The target is an NTF2 fold immunity protein domain-containing protein from Pseudomonas.

Target sequence: MGLLMSSFCLSTVLVVQGQLKLFTMYSGMGKSSMAKYSETNLSDECVMVLKGFMSDMHDWETECYKKSVENFDDDLHGSDVEEVMRSELLNIFNKYVLKGGRNYDRVENLVCGRHPEYDEESDQIEVVGVGEKGVSVVIKKTKGLASLFRLTLSLTDGVFMIASRELQSGGRWQKTYI

Starting minibinder: MELEEILEIIRKSNLPEIYQYKIEKLLIDAFDLFDENVIRRYVRILREMKESGTDPEIYRAIRRMLFKLLKEQ

Backbone model:
């Protein structure tokens, strides 16, 4: 694999150009992506689901916001772009989010802003519950509003899925959109 | 007026929760980009439209104002 560069890497790599599939920027890049969770009780499977969900949602919201700005007067409402963004969000939710209750309401009413709700690189994550039926983590946003939210992931038949999201407001946890 | 006070006004409004969420995200973006005097106009518009506008009209008016200000920068 031509990716290993030592600790000073940048994009470099050379090689192949054309399009490098390369993760070569350096400065802090030498640590494992799992190091953030190394002192937690989360299983590797749980971490992979949490990171995958946050990454996909971050990418989705970044694109959605860009399109929203381009559709000036009415946001995405009623546009072909809205239907593409909805379909992409539904694909993410089908992969990671339990159906039920209001969990999929954000798919029906797209919401995106300049600061994605999920930013695994900058968000501070703390495990607050681990049990046989699932895991709860508290996430503190460090960009945008310094809000605090809690994700609960359920474990059913060996599969972790996001079951709920709550925002802390007025000293209490209140359900919000995933 | 601090962002938290404005967000509380939105949360106490009669808007459906989904529109509260949408407007909160717009206001957070606006506070990131503009000074307090600009944001105060959003609060006034929200209060005025709460009395007479529909939920989508209120959201669209605030969004339009934000993006108009962004273009003027």
């Amino acid at each position: 694999m031509g990716l290993l560069m030592s600790s000073f890497c940048l994009s470099t790599v050379l090689v192949v150009q054309g399009q490098l599939k390369l993760f070569t920027m350096y400065s802090g890049m030498g640590k494992s992506s799992m190091a953030k969770y190394s002192e937690t009780n989360l299983s590797d499977e749980c971490v992979m689901v949490l990171k995958g969900f946050m990454s996909d949602m971050h990418d989705w919201e970044t694109e959605c916001y860009k399109k929203s700005v381009e559709n000036f007067d009415d946001d995405l409402h009623g546009s072909d772009v809205e239907e593409v963004m909805r379909s992409e969000l539904l694909n993410i939710f089908n992969k990671y989010v339990l159906k039920g209750g209001r969990n999929y309401d954000r798919v029906e009413n797209l919401v995106c802003g300049r600061h994605p709700e999920y930013d695994e690189e900058s968000d501070q994550i703390e495990v607050v519950g681990v049990g046989e039926k699932g895991v709860s983590v508290v996430i503190k946003k460090t960009k945008g509003l310094a809000s605090l939210f809690r994700l609960t992931l359920s474990l059913t038949d060996g599969v972790f899925m996001i079951a709920s999201r709550e925002l802390q407001s007025g000293g209490r946890w209140q359900k919000t959109y995933i | 007026m601090e962002l938290e006070e404005i967000l509380e006004i939105i949360r106490k409004s009669n808007l459906p929760e989904i529109y509260q969420y949408k407007i909160e995200k717009l206001l957070i973006d606006a506070f990131d980009l503009f000074d307090e005097n600009v944001i105060r106009r959003y609060v006034r518009i929200l209060r005025e439209m709460k009395e007479s506008g529909t939920d989508p009209e209120i959201y669209r008016a605030i969004r339009r104002m934000l993006f108009k200000l962004l273009k003027e920068q």

Every structure and outcome here is a computational prediction, and none comes from an assay.

## Variant 1

We begin with p.Ile18Tyr and p.Arg63Asn, and the binder is predicted to bind more weakly. In the parent sequence, Ile18 rests against target Asn109 and Tyr177, while Arg63 forms a salt bridge with target Asp75. Tyrosine may be too bulky, and asparagine lacks the charge, but the variant cannot be placed reliably.

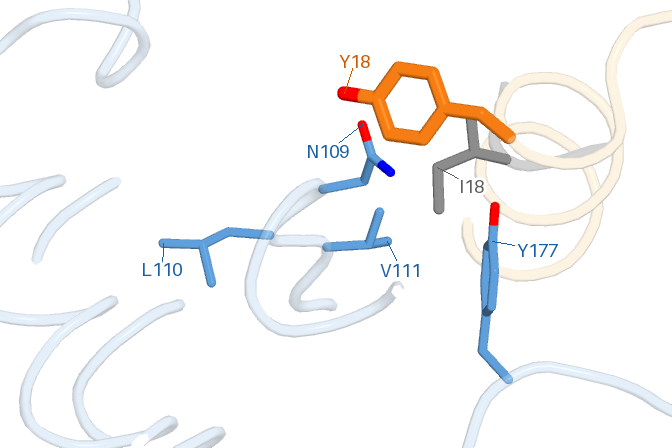
Here is p.Ile18Tyr near target Asn109, Val111 and Tyr177, with the old side chain gray, the new one orange and target residues blue. Each close-up shows one of several predicted models, with close polar atoms joined by dashes; the text goes by what most predictions agree on, which may be fewer bonds.

## Variant 2

Together, p.Asp32Gln, p.Arg60Lys and p.Phe67Leu are predicted to be very damaging. Binder Asp32 normally pairs with target Arg114 and hydrogen-bonds to target His115. Neutral glutamine would forfeit the salt bridge, although we have no dependable structure to confirm that explanation.

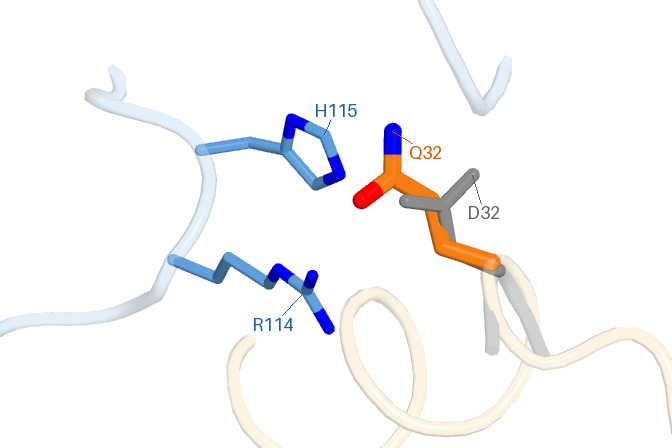
We see p.Asp32Gln beside target Arg114 and His115.

## Variant 3

Next, p.Arg11His, p.Ile18Glu and p.Lys68Tyr are predicted to destabilize the complex greatly. No convincing binding mode emerges. Putting a charge where binder Ile18 meets target Tyr177 could be costly, since glutamate prefers to stay hydrated.

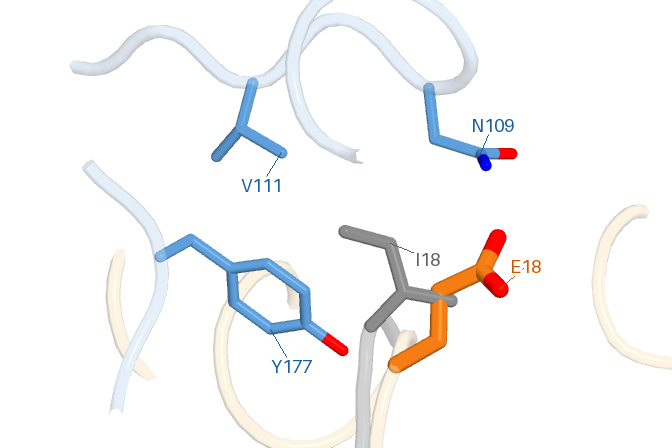
Laid onto the earlier pose, p.Ile18Glu appears with target Asn109, Val111 and Tyr177.

## Variant 4

With p.Arg60Lys and p.Met65Phe, both in helix 4, the binder is predicted to bind much more tightly. Arg60 only grazed target Asp74, Met65 had no stable partner, and neither replacement holds a target contact.

Elsewhere, binder Asp29 gains a backbone hydrogen bond and Asp35 a salt bridge to target Arg114, which loses binder Leu33. Binder Asn37 also hydrogen-bonds to target Tyr65. The benefit may therefore be indirect, perhaps through helix packing. Both edits enter the parent sequence.

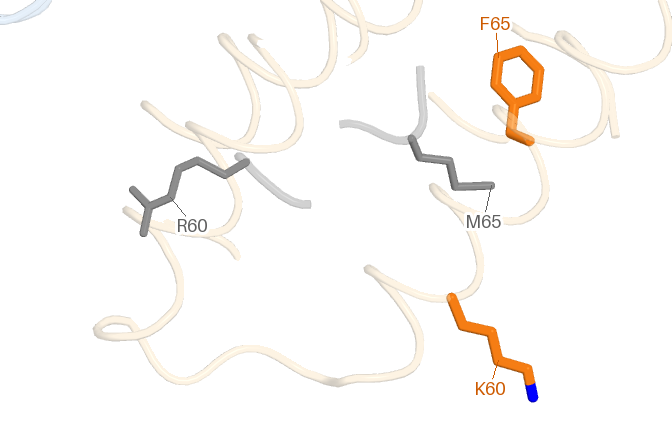
The edits p.Arg60Lys and p.Met65Phe are shown with the old binder laid onto the new pose.

## Variant 5

Now take p.Glu8Ser and p.Glu48Asn: this variant is predicted to bind far more weakly. In helix 1, Glu8 hydrogen-bonded to target Ser169, which the shorter serine apparently cannot reach. Position 48 loses a glancing contact with target His77. The binder also shifts, breaking its Asp35 salt bridge to target Arg114.

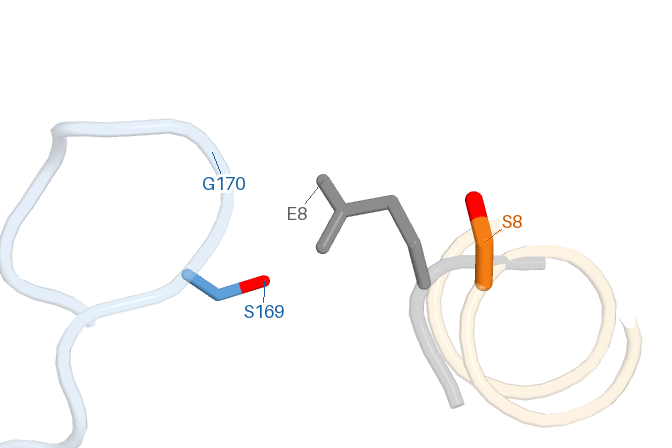
This is p.Glu8Ser near target Ser169 and Gly170.

## Variant 6

Combining p.Asp55Tyr, p.Arg63Gln and p.Phe67Leu is predicted to be severely damaging. None of these helix 4 positions touches the target consistently, in either the current parent sequence or the variant, so the contacts leave this result unexplained.

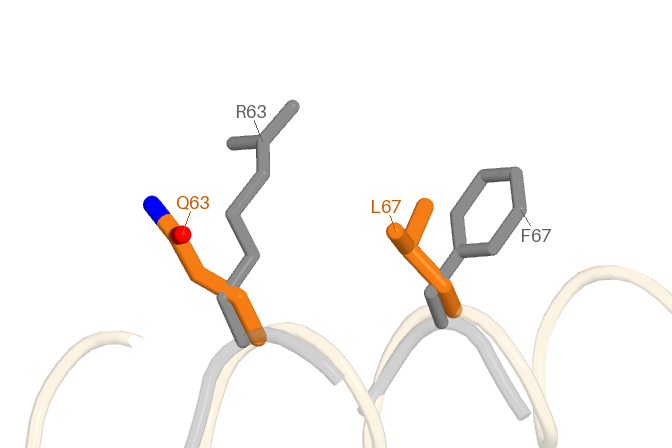
Here are p.Arg63Gln and p.Phe67Leu, with no target residue near enough to draw.

## Variant 7

The edits p.Leu3Ala, p.Tyr42Phe and p.Asp55Pro are predicted to destabilize the complex. Binder Leu3 leaned on target Leu145, and alanine loses that contact in a shifted pose. The other positions have no lasting target contacts, though proline might disturb helix 4.

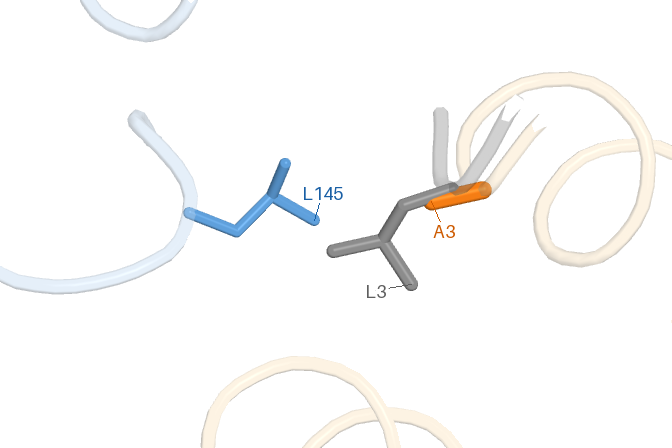
We see p.Leu3Ala with target Leu145.

## Variant 8

Carrying p.Leu3Ala, p.Ala30Asn and p.Phe67Leu, the binder is predicted to bind more tightly. The pose moves, and this time Ala3 stays against target Leu145. Asn30 brushes target Arg114 and Leu67 settles on target Phe72, where their predecessors had no steady partners. Binder Glu4 takes over from Glu8 in hydrogen-bonding to target Ser169.

Leucine against an aromatic ring is a plausible hydrophobic match. But Ala3 and Leu67 have each appeared in weaker variants, and Asn30 is untested alone, so we credit the combination. All three join the parent sequence.

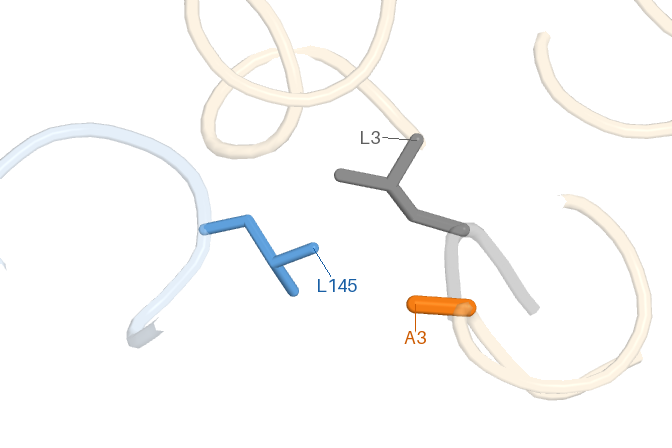
This view shows p.Leu3Ala beside target Leu145.

## Variant 9

Next come p.Glu17Asp, p.Ile28Arg and p.Phe31Ser, predicted to destabilize the complex substantially. The shorter Asp17 keeps the salt bridge to target Arg102 but loses target Lys175. Arg28 pairs with target Glu117, yet also approaches the like charge of target Arg165. Both Arg28 and Ser31 still touch target Leu145, which probably prefers the hydrophobic residues they replace.

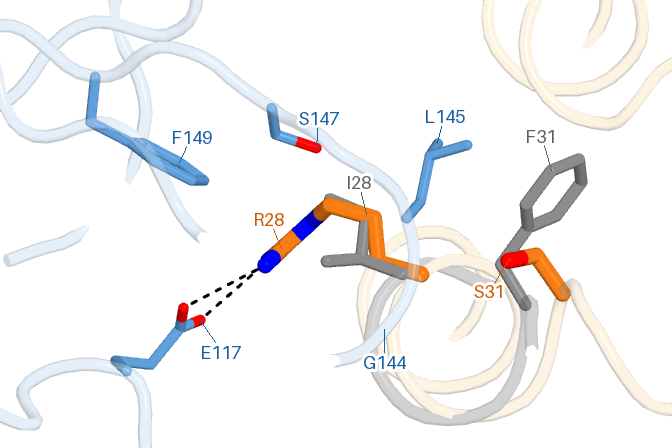
Target Glu117, Leu145 and Phe149 are drawn with p.Ile28Arg and p.Phe31Ser.

## Variant 10

After p.Leu7Ile and p.Phe31Leu, the binder is predicted to bind much more weakly. Leu7 lightly touched target Ser169, and Phe31 lay against target Leu145. The variant's placement is uncertain, but these swaps preserve hydrophobicity, suggesting that shape matters too.

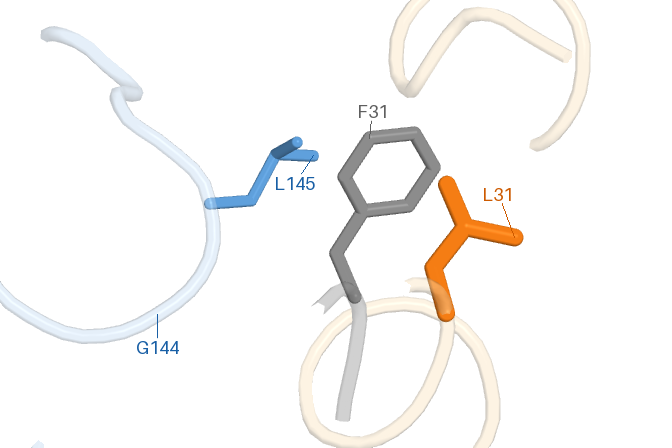
Here p.Phe31Leu appears beside target Gly144 and Leu145.

## Variant 11

The set p.Tyr19Asn, p.Asp29Ser and p.Leu70Asp is predicted to be highly damaging. Position 19 loses a faint contact with target Asn109, while Ser29 retains backbone bonding to target Arg114. Asp70 replaces leucine's packing against that arginine with a salt bridge. Meanwhile, binder Glu4 releases target Ser169 and Gly170, a loss that may outweigh the local gains.

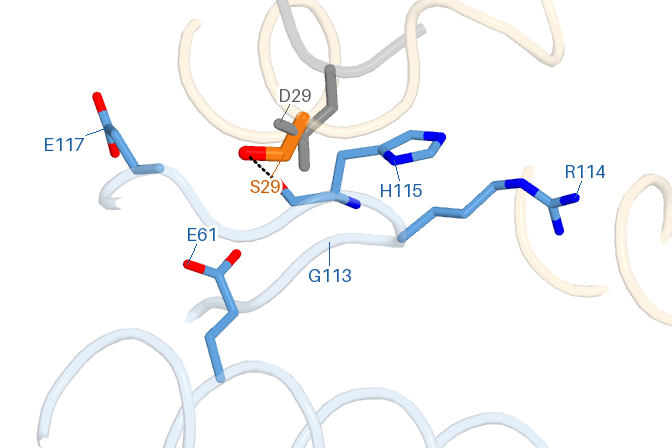
We see p.Asp29Ser among target Glu61, Gly113, Arg114 and His115.

## Variant 12

With p.Tyr21Leu and p.Lys68Met, the design is predicted to bind far more weakly. Binder Tyr21 spanned target Val111, Glu117 and Tyr177, hydrogen-bonding to the glutamate. Leucine keeps only the Tyr177 contact. Since Met68 still meets target Phe72, losing tyrosine's ring and hydroxyl is the likelier cause.

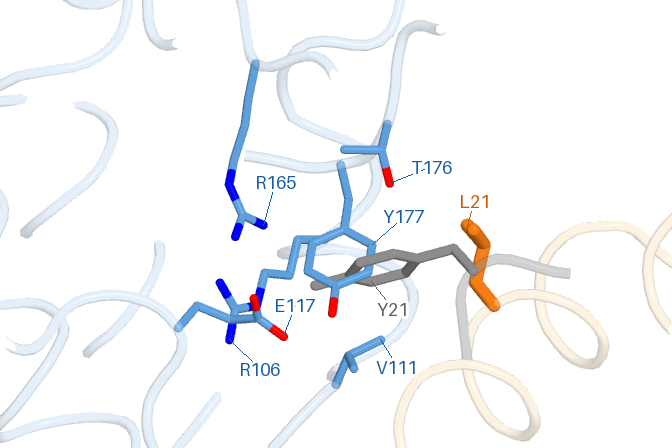
This is p.Tyr21Leu with target Val111, Glu117 and Tyr177.

## Variant 13

Pairing p.Ile28Thr with p.Asn30Met is predicted to destabilize the complex markedly. Thr28 still touches target Leu145 but lacks the backbone hydrogen bond that isoleucine made there, and Met30 no longer brushes target Arg114. The binder shifts and its Ala3 and Glu4 lose contacts, so the cost may extend to helix 1.

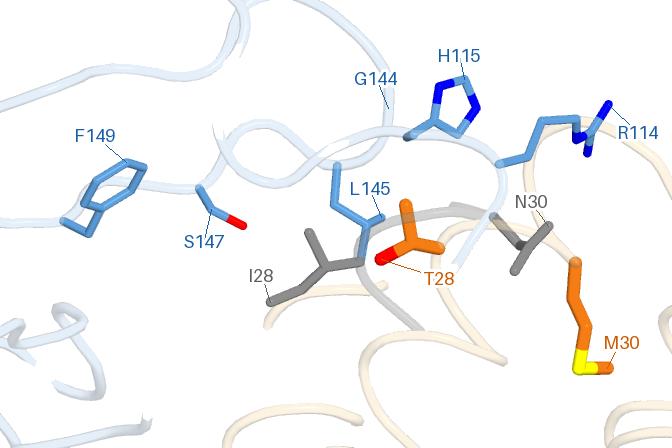
Target Arg114, His115 and Leu145 accompany p.Ile28Thr and p.Asn30Met.

## Variant 14

The charge reversals p.Glu4Arg and p.Arg64Glu are predicted to be very damaging. Position 4 leaves target Ser169 and Gly170 for target Leu145 and Ala146. Position 64 loses target Phe72 and Asp73, and other helix 4 contacts disappear as the pose changes. Glutamate is plausibly unwelcome beside the target's acidic Asp73 to Asp75 stretch.

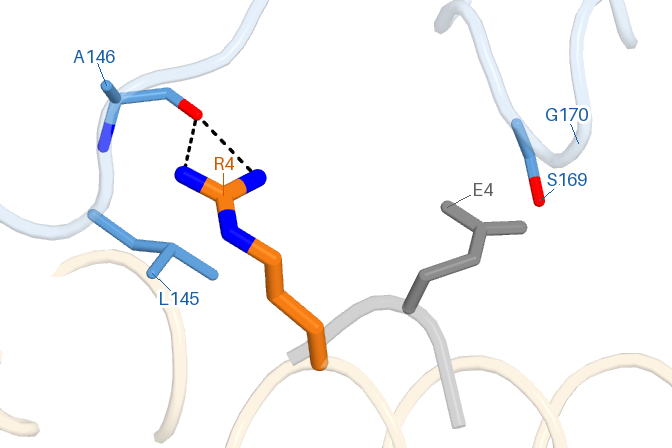
Here is p.Glu4Arg with target Leu145, Ala146, Ser169 and Gly170.

## Variant 15

Introduce p.Asn30Asp and p.Leu67Glu, and the binder is predicted to bind much more weakly. We get no trustworthy arrangement to inspect. An aspartate near target Arg114 might seem attractive, but glutamate at position 67 removes a hydrophobic partner of target Phe72, which could cost more.

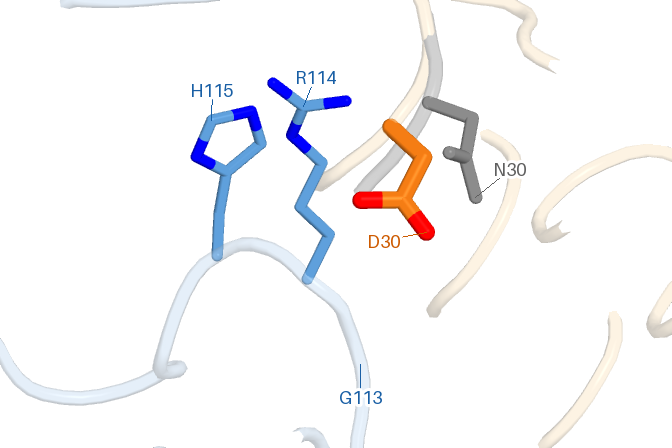
We see p.Asn30Asp near target Gly113, Arg114 and His115.

## Variant 16

Together, p.Phe31Ala and p.Arg63Gln are predicted to destabilize the complex greatly. In the parent sequence, Phe31 contacts target Leu145, while Arg63 pairs with target Asp75 and hydrogen-bonds to the target backbone at Ser68, Asn71 and Phe72. The binder moves, and neither replacement keeps a stable contact, consistent with lost bulk and charge.

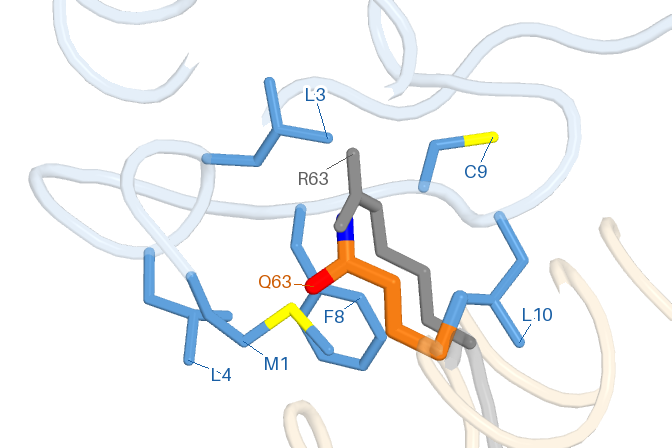
With the old binder laid onto the new pose, p.Arg63Gln appears near target Met1, Leu4 and Phe8.

## Variant 17

The pair p.Arg11Gln and p.Lys22Arg is predicted to be strongly damaging. Binder Arg11 reached target Ser169 and Gln174, and binder Lys22 lay against target Val111. Glutamine may be too short, or arginine's head too broad, but without a reliable pose these remain guesses.

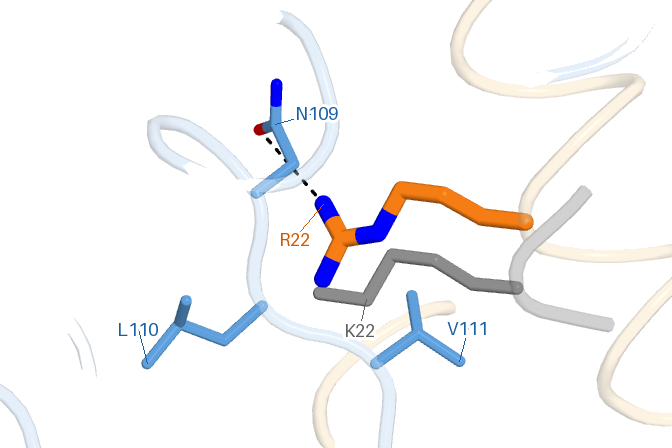
This view shows p.Lys22Arg beside target Asn109, Leu110 and Val111.

## Variant 18

With p.Leu7Phe, p.Phe31Leu and p.Tyr59Leu, the binder is predicted to bind far more weakly. Its position on the target is unresolved. Leucine cannot reproduce the side-chain hydrogen bond from binder Tyr59 to target Asp75, and removing the ring beside target Leu145 may also contribute.

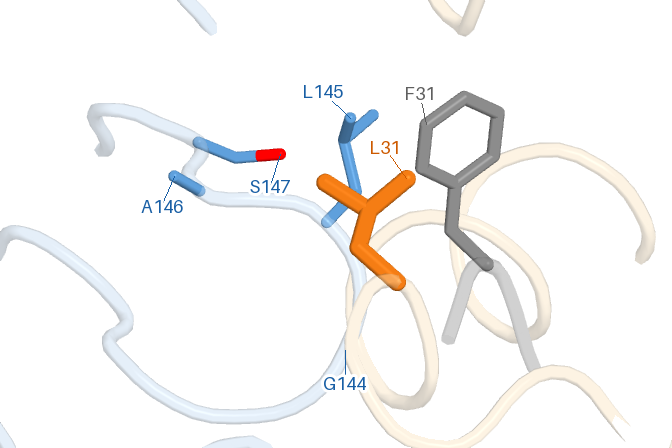
Laid onto the earlier pose, p.Phe31Leu is shown with target Gly144 through Ser147.

## What this target wants

The best design is variant 8, predicted to bind much more tightly than the start, with a confidently modelled interface. It carries p.Leu3Ala, p.Ala30Asn, p.Arg60Lys, p.Met65Phe and p.Phe67Leu.

Final sequence: MEAEEILEIIRKSNLPEIYQYKIEKLLIDNFDLFDENVIRRYVRILREMKESGTDPEIYKAIRRFLLKLLKEQ

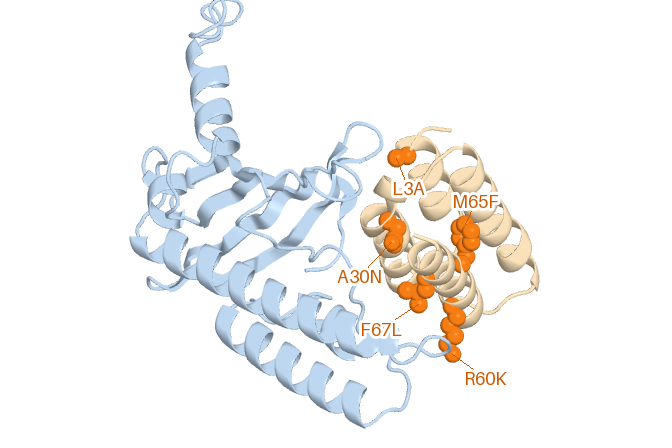
The whole complex shows the target in pale blue, the binder in pale orange and the changed side chains as orange spheres.

Along binder helix 2, the predictions favor hydrophobic Ile18 against target Tyr177, a tyrosine at 21 reaching target Glu117, and bulky, nonpolar Ile28 and Phe31 against target Leu145. Complementary charges accompany them: binder Glu17 with target Arg102 and Lys175, binder Lys25 with target Glu61 and Glu117, and binder Asp32 with target Arg114.

On helix 4, they favor hydrogen-bond donors and positive charge, with Tyr59, Lys60, Arg63 and Arg64 facing the target's acidic loop, alongside Leu67 on target Phe72. On helix 1, long, polar Glu4 and Arg11 hold target Ser169.

The predictions argue against acids at binder positions 18, 64 and 67, polar replacements at 28, and removing the rings at 21 and 31. Because every variant combines edits, these individual preferences remain inferences. Judge each change across the whole interface, since a new salt bridge can accompany weaker predicted binding.